The target is a helix-turn-helix transcriptional regulator from Bacillus aquiflavi.

Target sequence: MRAWMKKIRINKSLTQEDIAEQCKISRSYYTHIENGTKTPTVPVAKRIANFFDCEWTIFFENERSLEGRNKKNTQKVV

Starting antibody Fv, numbered sequentially along each chain: VH: EVQLVESGGGLVQPGGSLRLSCAASGFSINSNLIHWVRQAPGKGLEWVAVIIPKYGFTAYADSVKGRFTISADTSKNTAYLQMNSLRAEDTAVYYCARYNPKGPSGLDYWGQGTLVTVSS VL: DIQMTQSPSSLSASVGDRVTITCRASQDIENELAWYQQKPGKAPKLLIYSASSLQSGVPSRFSGSGSGTDFTLTISSLQPEDFATYYCQQLYPFPFTFGQGTKVEIK

Folding the sequences together gives this model.
Amino acid sequence: MRAWMKKIRINKSLTQEDIAEQCKISRSYYTHIENGTKTPTVPVAKRIANFFDCEWTIFFENERSLEGRNKKNTQKVV
Amino acid sequence: EVQLVESGGGLVQPGGSLRLSCAASGFSINSNLIHWVRQAPGKGLEWVAVIIPKYGFTAYADSVKGRFTISADTSKNTAYLQMNSLRAEDTAVYYCARYNPKGPSGLDYWGQGTLVTVSS
Amino acid sequence: DIQMTQSPSSLSASVGDRVTITCRASQDIENELAWYQQKPGKAPKLLIYSASSLQSGVPSRFSGSGSGTDFTLTISSLQPEDFATYYCQQLYPFPFTFGQGTKVEIK
Repeated sequence: MRAWMKKIRINKSLTQEDIAEQCKISRSYYTHIENGTKTPTVPVAKRIANFFDCEWTIFFENERSLEGRNKKNTQKVV
Repeated sequence: EVQLVESGGGLVQPGGSLRLSCAASGFSINSNLIHWVRQAPGKGLEWVAVIIPKYGFTAYADSVKGRFTISADTSKNTAYLQMNSLRAEDTAVYYCARYNPKGPSGLDYWGQGTLVTVSS
Repeated sequence: DIQMTQSPSSLSASVGDRVTITCRASQDIENELAWYQQKPGKAPKLLIYSASSLQSGVPSRFSGSGSGTDFTLTISSLQPEDFATYYCQQLYPFPFTFGQGTKVEIK
């Protein structure tokens, strides 16, 4: 889940539909991006980032980075 | 001023391992995407992997998933490609390249390449 | 993954010819298409980004057009230094796939 997206959206008093319309994507696709179940394509990332006034590469932050930014997973990596 | 230099290529047996380095200068890798692109002898370009060092995001081509690992050390301004379980089809020149998220939507700077040969 | 198909695979042309190379994406990639030039023994060089934007330092005889699935690289008057292999690349989703290349040879 990209909680930072929800926080910005609520602070702007906007619905998911409102942002999806501004970014020229479906509400369903926006919802999946906000929930973290999909990663946007590059042009979609750029449109959302422009609306949110953030850097578009943030959409490619992995779950581990979002959840434990100051704490690393102990999962063994091969 | 912007420069990428690959190193670590060489001859390795099938099943072996090799680590490539991509040393960057003139820009911070933390603020950029670093890609690896390979080219088998006489063949076209094949995208291999990307890292966004700022966020730890990585992605891989299906042909290398589970065998290759891209990483970065921002204190050394260097990206790495750890290649394990090497196969003959991994024989290629390996390039690293920059994608500047605030610049042209393309790989605007490339290194000279380093040759990896996988042969018994 | 998005498949990128270039046409032709190779062509022969004379200095001064107008050269057109096409690239087709297997799905809509909007304008996220780059073109590269590669000479033997050298790294690729970015020519065109965002389908039609000319990279700094690239001669104006190079131009790009198209959007969606069909894209074109045009060299308006081929020069001796333009004999090379040309690649398209989509930068829409990862993996950022390349076309198979188009070799431009002297006639």

None of these binders has been made or assayed, so every structure and every effect on binding is a prediction.

We begin in CDR-H3 by changing VH proline 101 to threonine, a swap predicted to be advantageous. Proline rests against the target's Trp56 and Thr57, with a backbone hydrogen bond to Trp56, and threonine keeps all of this. Elsewhere, VL Phe94 picks up target Val42 while VL Glu30 lets go of Pro43. The contacts offer no clear reason for the gain, though a less constrained loop may settle more easily. Thr101 joins the baseline.

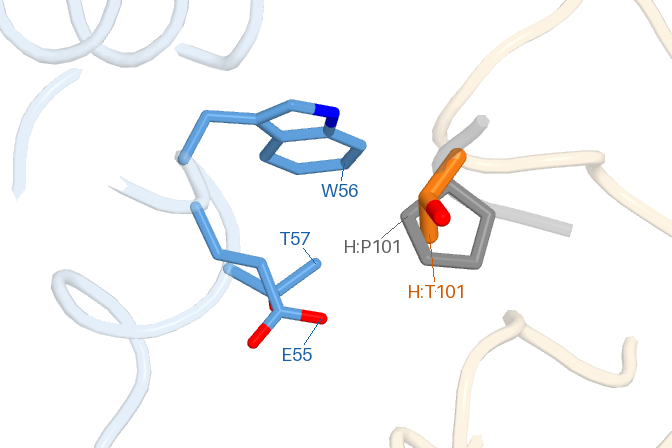
VH proline 101 to threonine beside target Glu55, Trp56 and Thr57, with the old side chain gray, the new one orange and target residues blue. Throughout, dashed lines are the polar contacts of just the one model drawn; the text counts only contacts that most of the models share.

In CDR-H2, VH phenylalanine 57 to tyrosine is predicted to be tolerated, with essentially no change. Both rings lie against the target's Phe60, and the added hydroxyl makes no new contact. The baseline keeps phenylalanine.

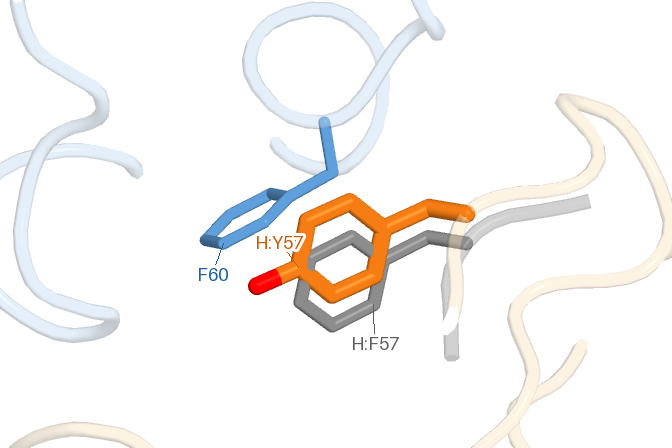
VH phenylalanine 57 to tyrosine, with target Phe60.

For VH phenylalanine 57 to leucine, the prediction is severely damaging. The original ring leans on target Phe60, but with leucine the antibody can no longer be placed reliably. Leucine is hydrophobic too, which suggests that the flat aromatic face is what matters.

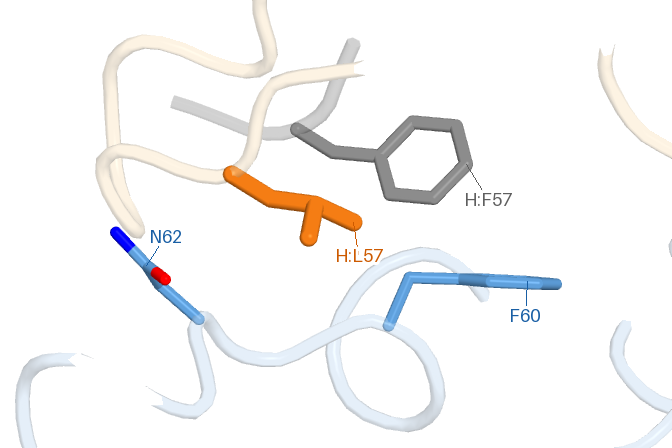
VH phenylalanine 57 to leucine, near target Phe60 and Asn62.

Back in CDR-H3, VH tyrosine 99 to glutamate is predicted to be highly damaging. Tyrosine hydrogen-bonds to the target's Lys46 and sits against Trp56, whereas the variant has no dependable binding mode. Glutamate could in principle pair with the lysine, but it probably cannot replace a ring beside the tryptophan.

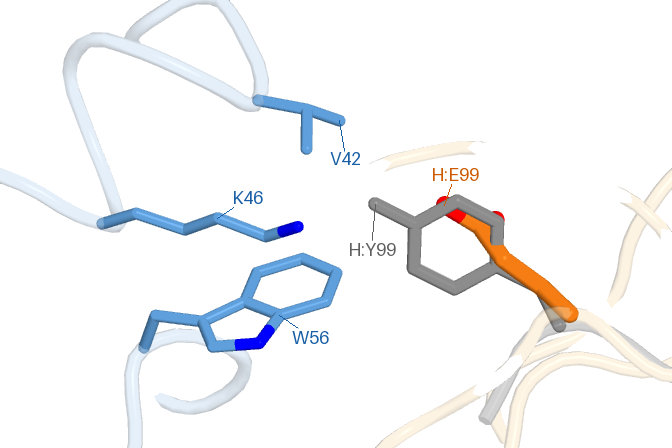
VH tyrosine 99 to glutamate, overlaid on the earlier design's pose, with target Val42, Lys46 and Trp56.

Changing VH phenylalanine 57 to isoleucine is expected to be damaging. A defined contact with target Phe60 gives way to an uncertain arrangement of the complex. Like leucine, this branched side chain seems a poor substitute for a ring.

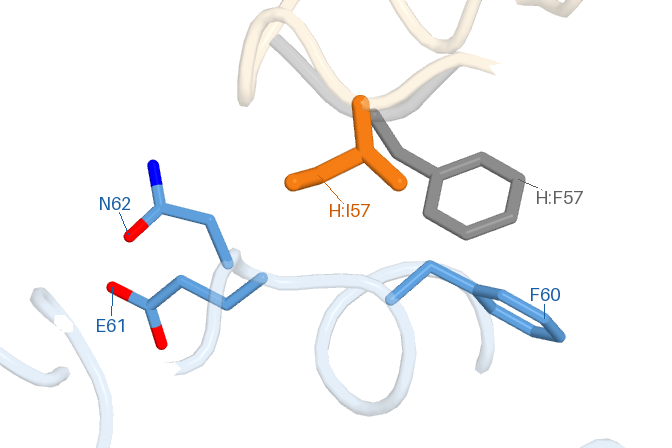
VH phenylalanine 57 to isoleucine, superimposed on the earlier design's pose, with target Phe60, Glu61 and Asn62.

Moving to CDR-H1, VH leucine 33 to alanine is predicted to be damaging. Leucine nestles against the target's Trp56, and with alanine the antibody's placement becomes doubtful. A lone methyl group is probably too short to reach the tryptophan.

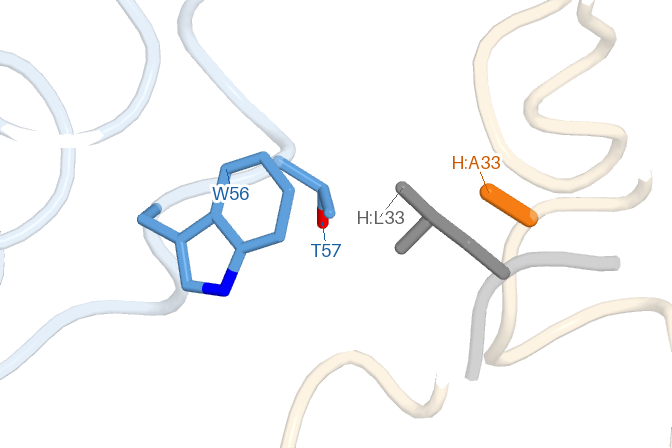
VH leucine 33 to alanine, beside target Trp56 and Thr57.

The swap of VH isoleucine 52 to aspartate, in CDR-H2, is predicted to be strongly damaging. Isoleucine covers target Thr57 and Phe60, while the variant yields no trustworthy complex. The likely cost is twofold: hydrophobic contact is lost, and a charge is pushed against a largely nonpolar patch.

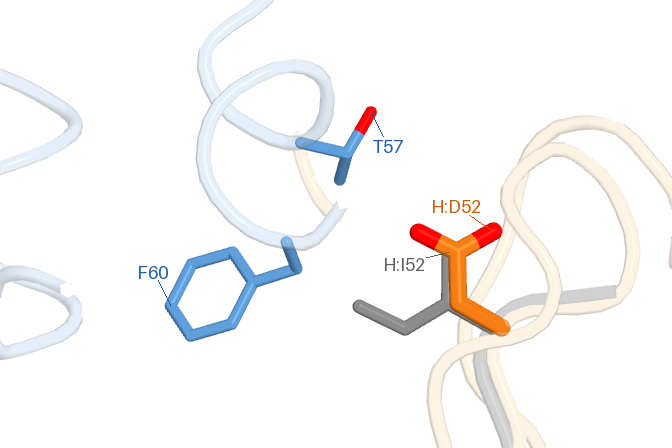
VH isoleucine 52 to aspartate, laid over the earlier design's pose, with target Thr57 and Phe60.

With VH phenylalanine 57 to lysine, the predicted effect is very damaging. In place of the ring contact with target Phe60, we have an antibody whose position is unresolved. The target has glutamates nearby, but a flexible, charged chain apparently cannot make up for the missing ring.

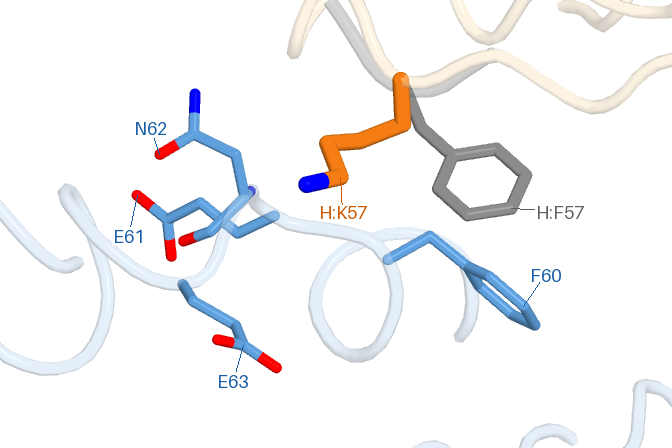
VH phenylalanine 57 to lysine, placed on the earlier design's pose, with target Phe60, Glu61, Asn62 and Glu63.

Also in CDR-H2, VH tyrosine 55 to arginine is predicted to be advantageous. Tyrosine lies across the target's Thr57, Ile58 and Glu61. Arginine keeps those contacts, and adds salt bridges to Glu55 and Glu61 and a hydrogen bond to Thr57. Its long stem and positive tip seem well matched to a patch that is partly hydrophobic and partly acidic.

The antibody shifts as well. VH Lys54 gives up its own salt bridge to target Glu55, VH Thr101 leaves Thr57, and VL Phe94 leaves Val42, while VL Glu30 regains Pro43. The baseline now carries VH Thr101 and Arg55.

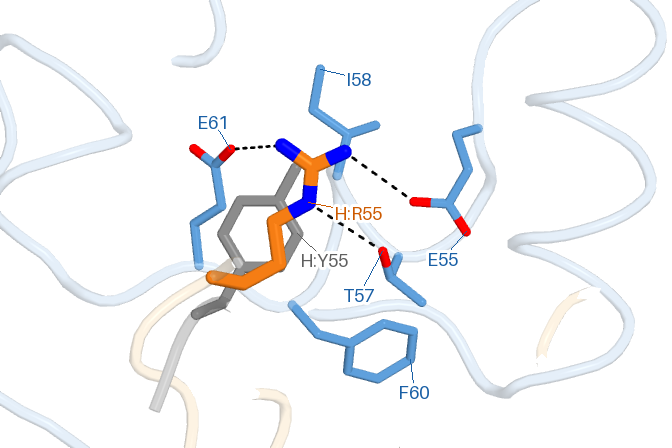
VH tyrosine 55 to arginine, among target Glu55, Thr57, Ile58, Phe60 and Glu61.

In CDR-L3, VL proline 95 to leucine is predicted to be severely damaging. Neither residue makes lasting contact with the target. However, the neighboring VL Phe96 loses its hold on target Val42, and a new hydrogen bond from VH Arg55 to the backbone of target Thr57 does not compensate. We can infer that this proline shapes the loop and so positions the ring next door.

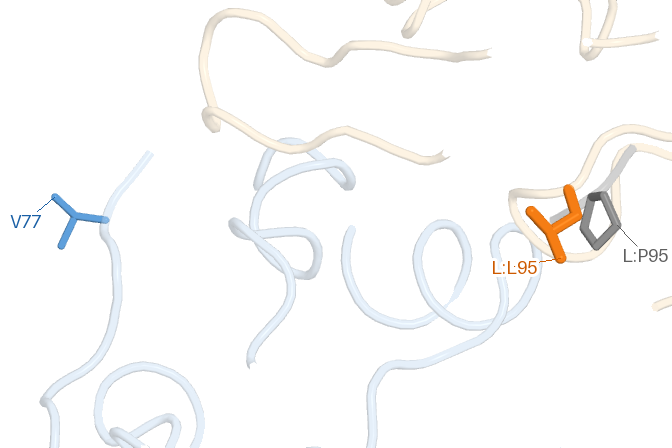
VL proline 95 to leucine, with target Val77.

On this updated baseline, VH isoleucine 52 to aspartate is again predicted to be highly damaging. Isoleucine still contacts target Thr57 and Phe60, and aspartate again leaves the binding mode undetermined. Having VH Arg55 nearby does not appear to make the charge acceptable.

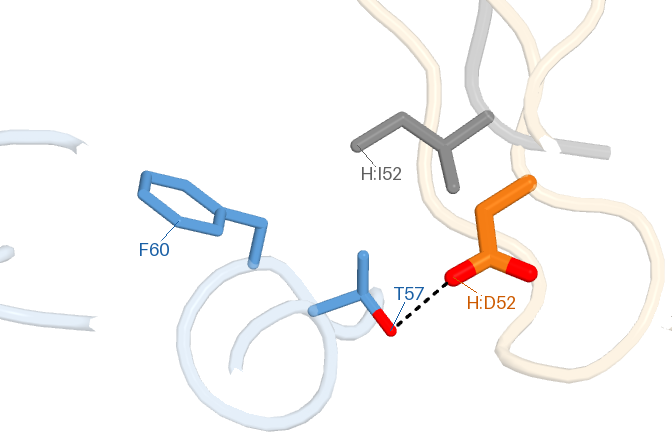
VH isoleucine 52 to aspartate, beside target Thr57 and Phe60.

The variant with VH phenylalanine 57 to proline is predicted to be damaging. Proline has no persistent contact with the target, and the antibody repositions. VH Thr58 now meets target Phe60, VH Lys54 recovers its salt bridge to Glu55, and VH Thr101 returns to Thr57. Together these seem to be worth less than the aromatic contact they replace.

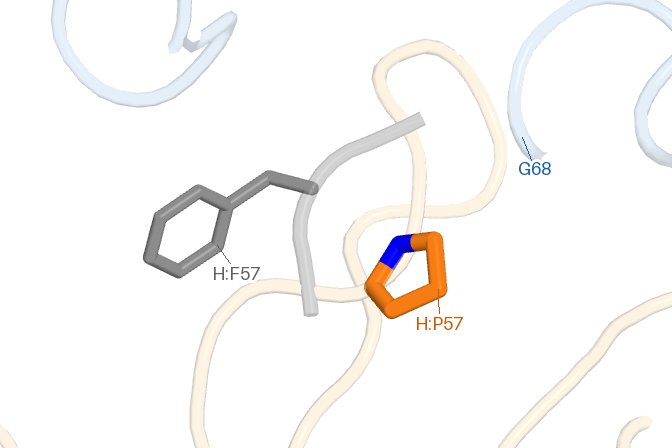
VH phenylalanine 57 to proline, with the old binder overlaid on the new pose and target Gly68 shown.

Swapping VH leucine 33 to methionine is expected to be damaging. Methionine only grazes the target's Trp56, where leucine sits snugly. The complex shifts, restoring the VH Lys54 salt bridge to target Glu55 and the VH Thr101 contact with Thr57. Taken with alanine, this suggests that the site prefers leucine's branched bulk to either a shorter or a more flexible chain.

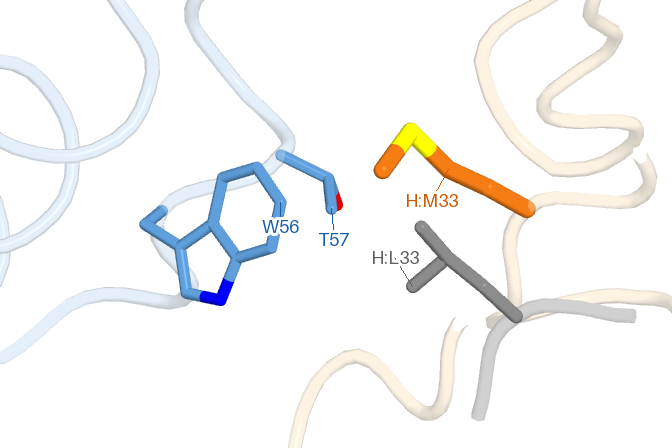
VH leucine 33 to methionine, next to target Trp56 and Thr57.

For VL phenylalanine 94 to histidine in CDR-L3, the predicted result is damaging. Phenylalanine presses against target Phe60, while histidine forms no stable contact, although VH Gly56 gains a backbone hydrogen bond to target Asn62. The smaller, more polar ring is presumably a poorer partner for Phe60.

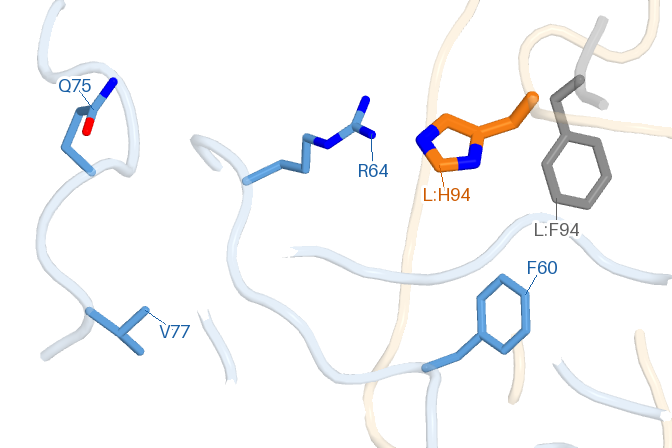
VL phenylalanine 94 to histidine, with target Phe60, Arg64, Gln75 and Val77.

One position earlier, VL proline 93 to glutamine is predicted to be strongly advantageous. Both side chains merely brush the target's Thr41. VH Gly56 gains the backbone hydrogen bond to target Asn62, but that bond also appears in the histidine variant, so the contacts do not explain a gain this large. Removing the proline may relax the loop between VL Tyr92 and Phe94. Gln93 enters the baseline.

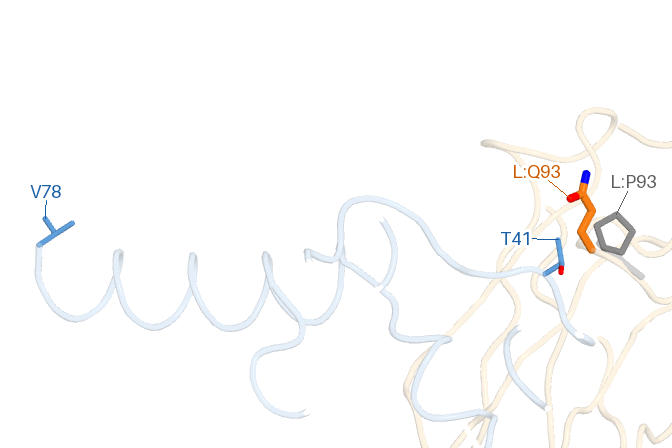
VL proline 93 to glutamine, with target Thr41 and Val78.

The best design overall therefore combines VH Thr101, VH Arg55 and VL Gln93. It is predicted to be far better than the starting antibody, and its interface is modelled with confidence.

Final sequence: VH: EVQLVESGGGLVQPGGSLRLSCAASGFSINSNLIHWVRQAPGKGLEWVAVIIPKRGFTAYADSVKGRFTISADTSKNTAYLQMNSLRAEDTAVYYCARYNTKGPSGLDYWGQGTLVTVSS VL: DIQMTQSPSSLSASVGDRVTITCRASQDIENELAWYQQKPGKAPKLLIYSASSLQSGVPSRFSGSGSGTDFTLTISSLQPEDFATYYCQQLYQFPFTFGQGTKVEIK

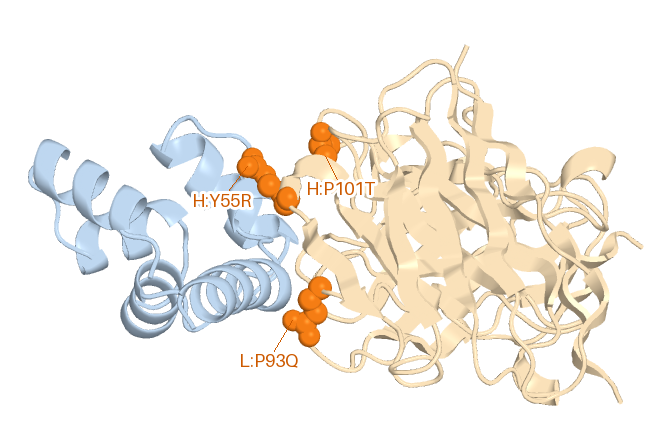
The whole final complex, with the target pale blue, the binder pale orange and the side chains that differ from the start as orange spheres.

So what does this target want? The predictions favor close hydrophobic cover for its Trp56 and Phe60. Around Trp56, that means leucine at VH 33 and tyrosine at VH 99, which also hydrogen-bonds to Lys46, with VH Thr101 adding a backbone hydrogen bond. Around Phe60, it means isoleucine at VH 52, phenylalanine or tyrosine at VH 57, and phenylalanine at VL 94. Beside the target's acidic Glu55 and Glu61, arginine is preferred at VH 55, although only the Glu55 salt bridge persists in the final model.

The rest of the interface is never swapped, so its preferences are less certain. VL Tyr92 and Phe96 cover the target from Thr41 to Pro43, VL Glu30 and Glu32 also contact Pro43, and Glu30 pairs with Arg47. VH Gly56 holds target Asn62 through its backbone.

The predictions argue against acidic residues at VH 52 or 99, a nonaromatic residue at VH 57, alanine or methionine at VH 33, and histidine at VL 94. Prolines need judging one at a time: replacement is favored at VH 101 and VL 93, while VL Pro95 appears worth keeping even without a steady contact of its own.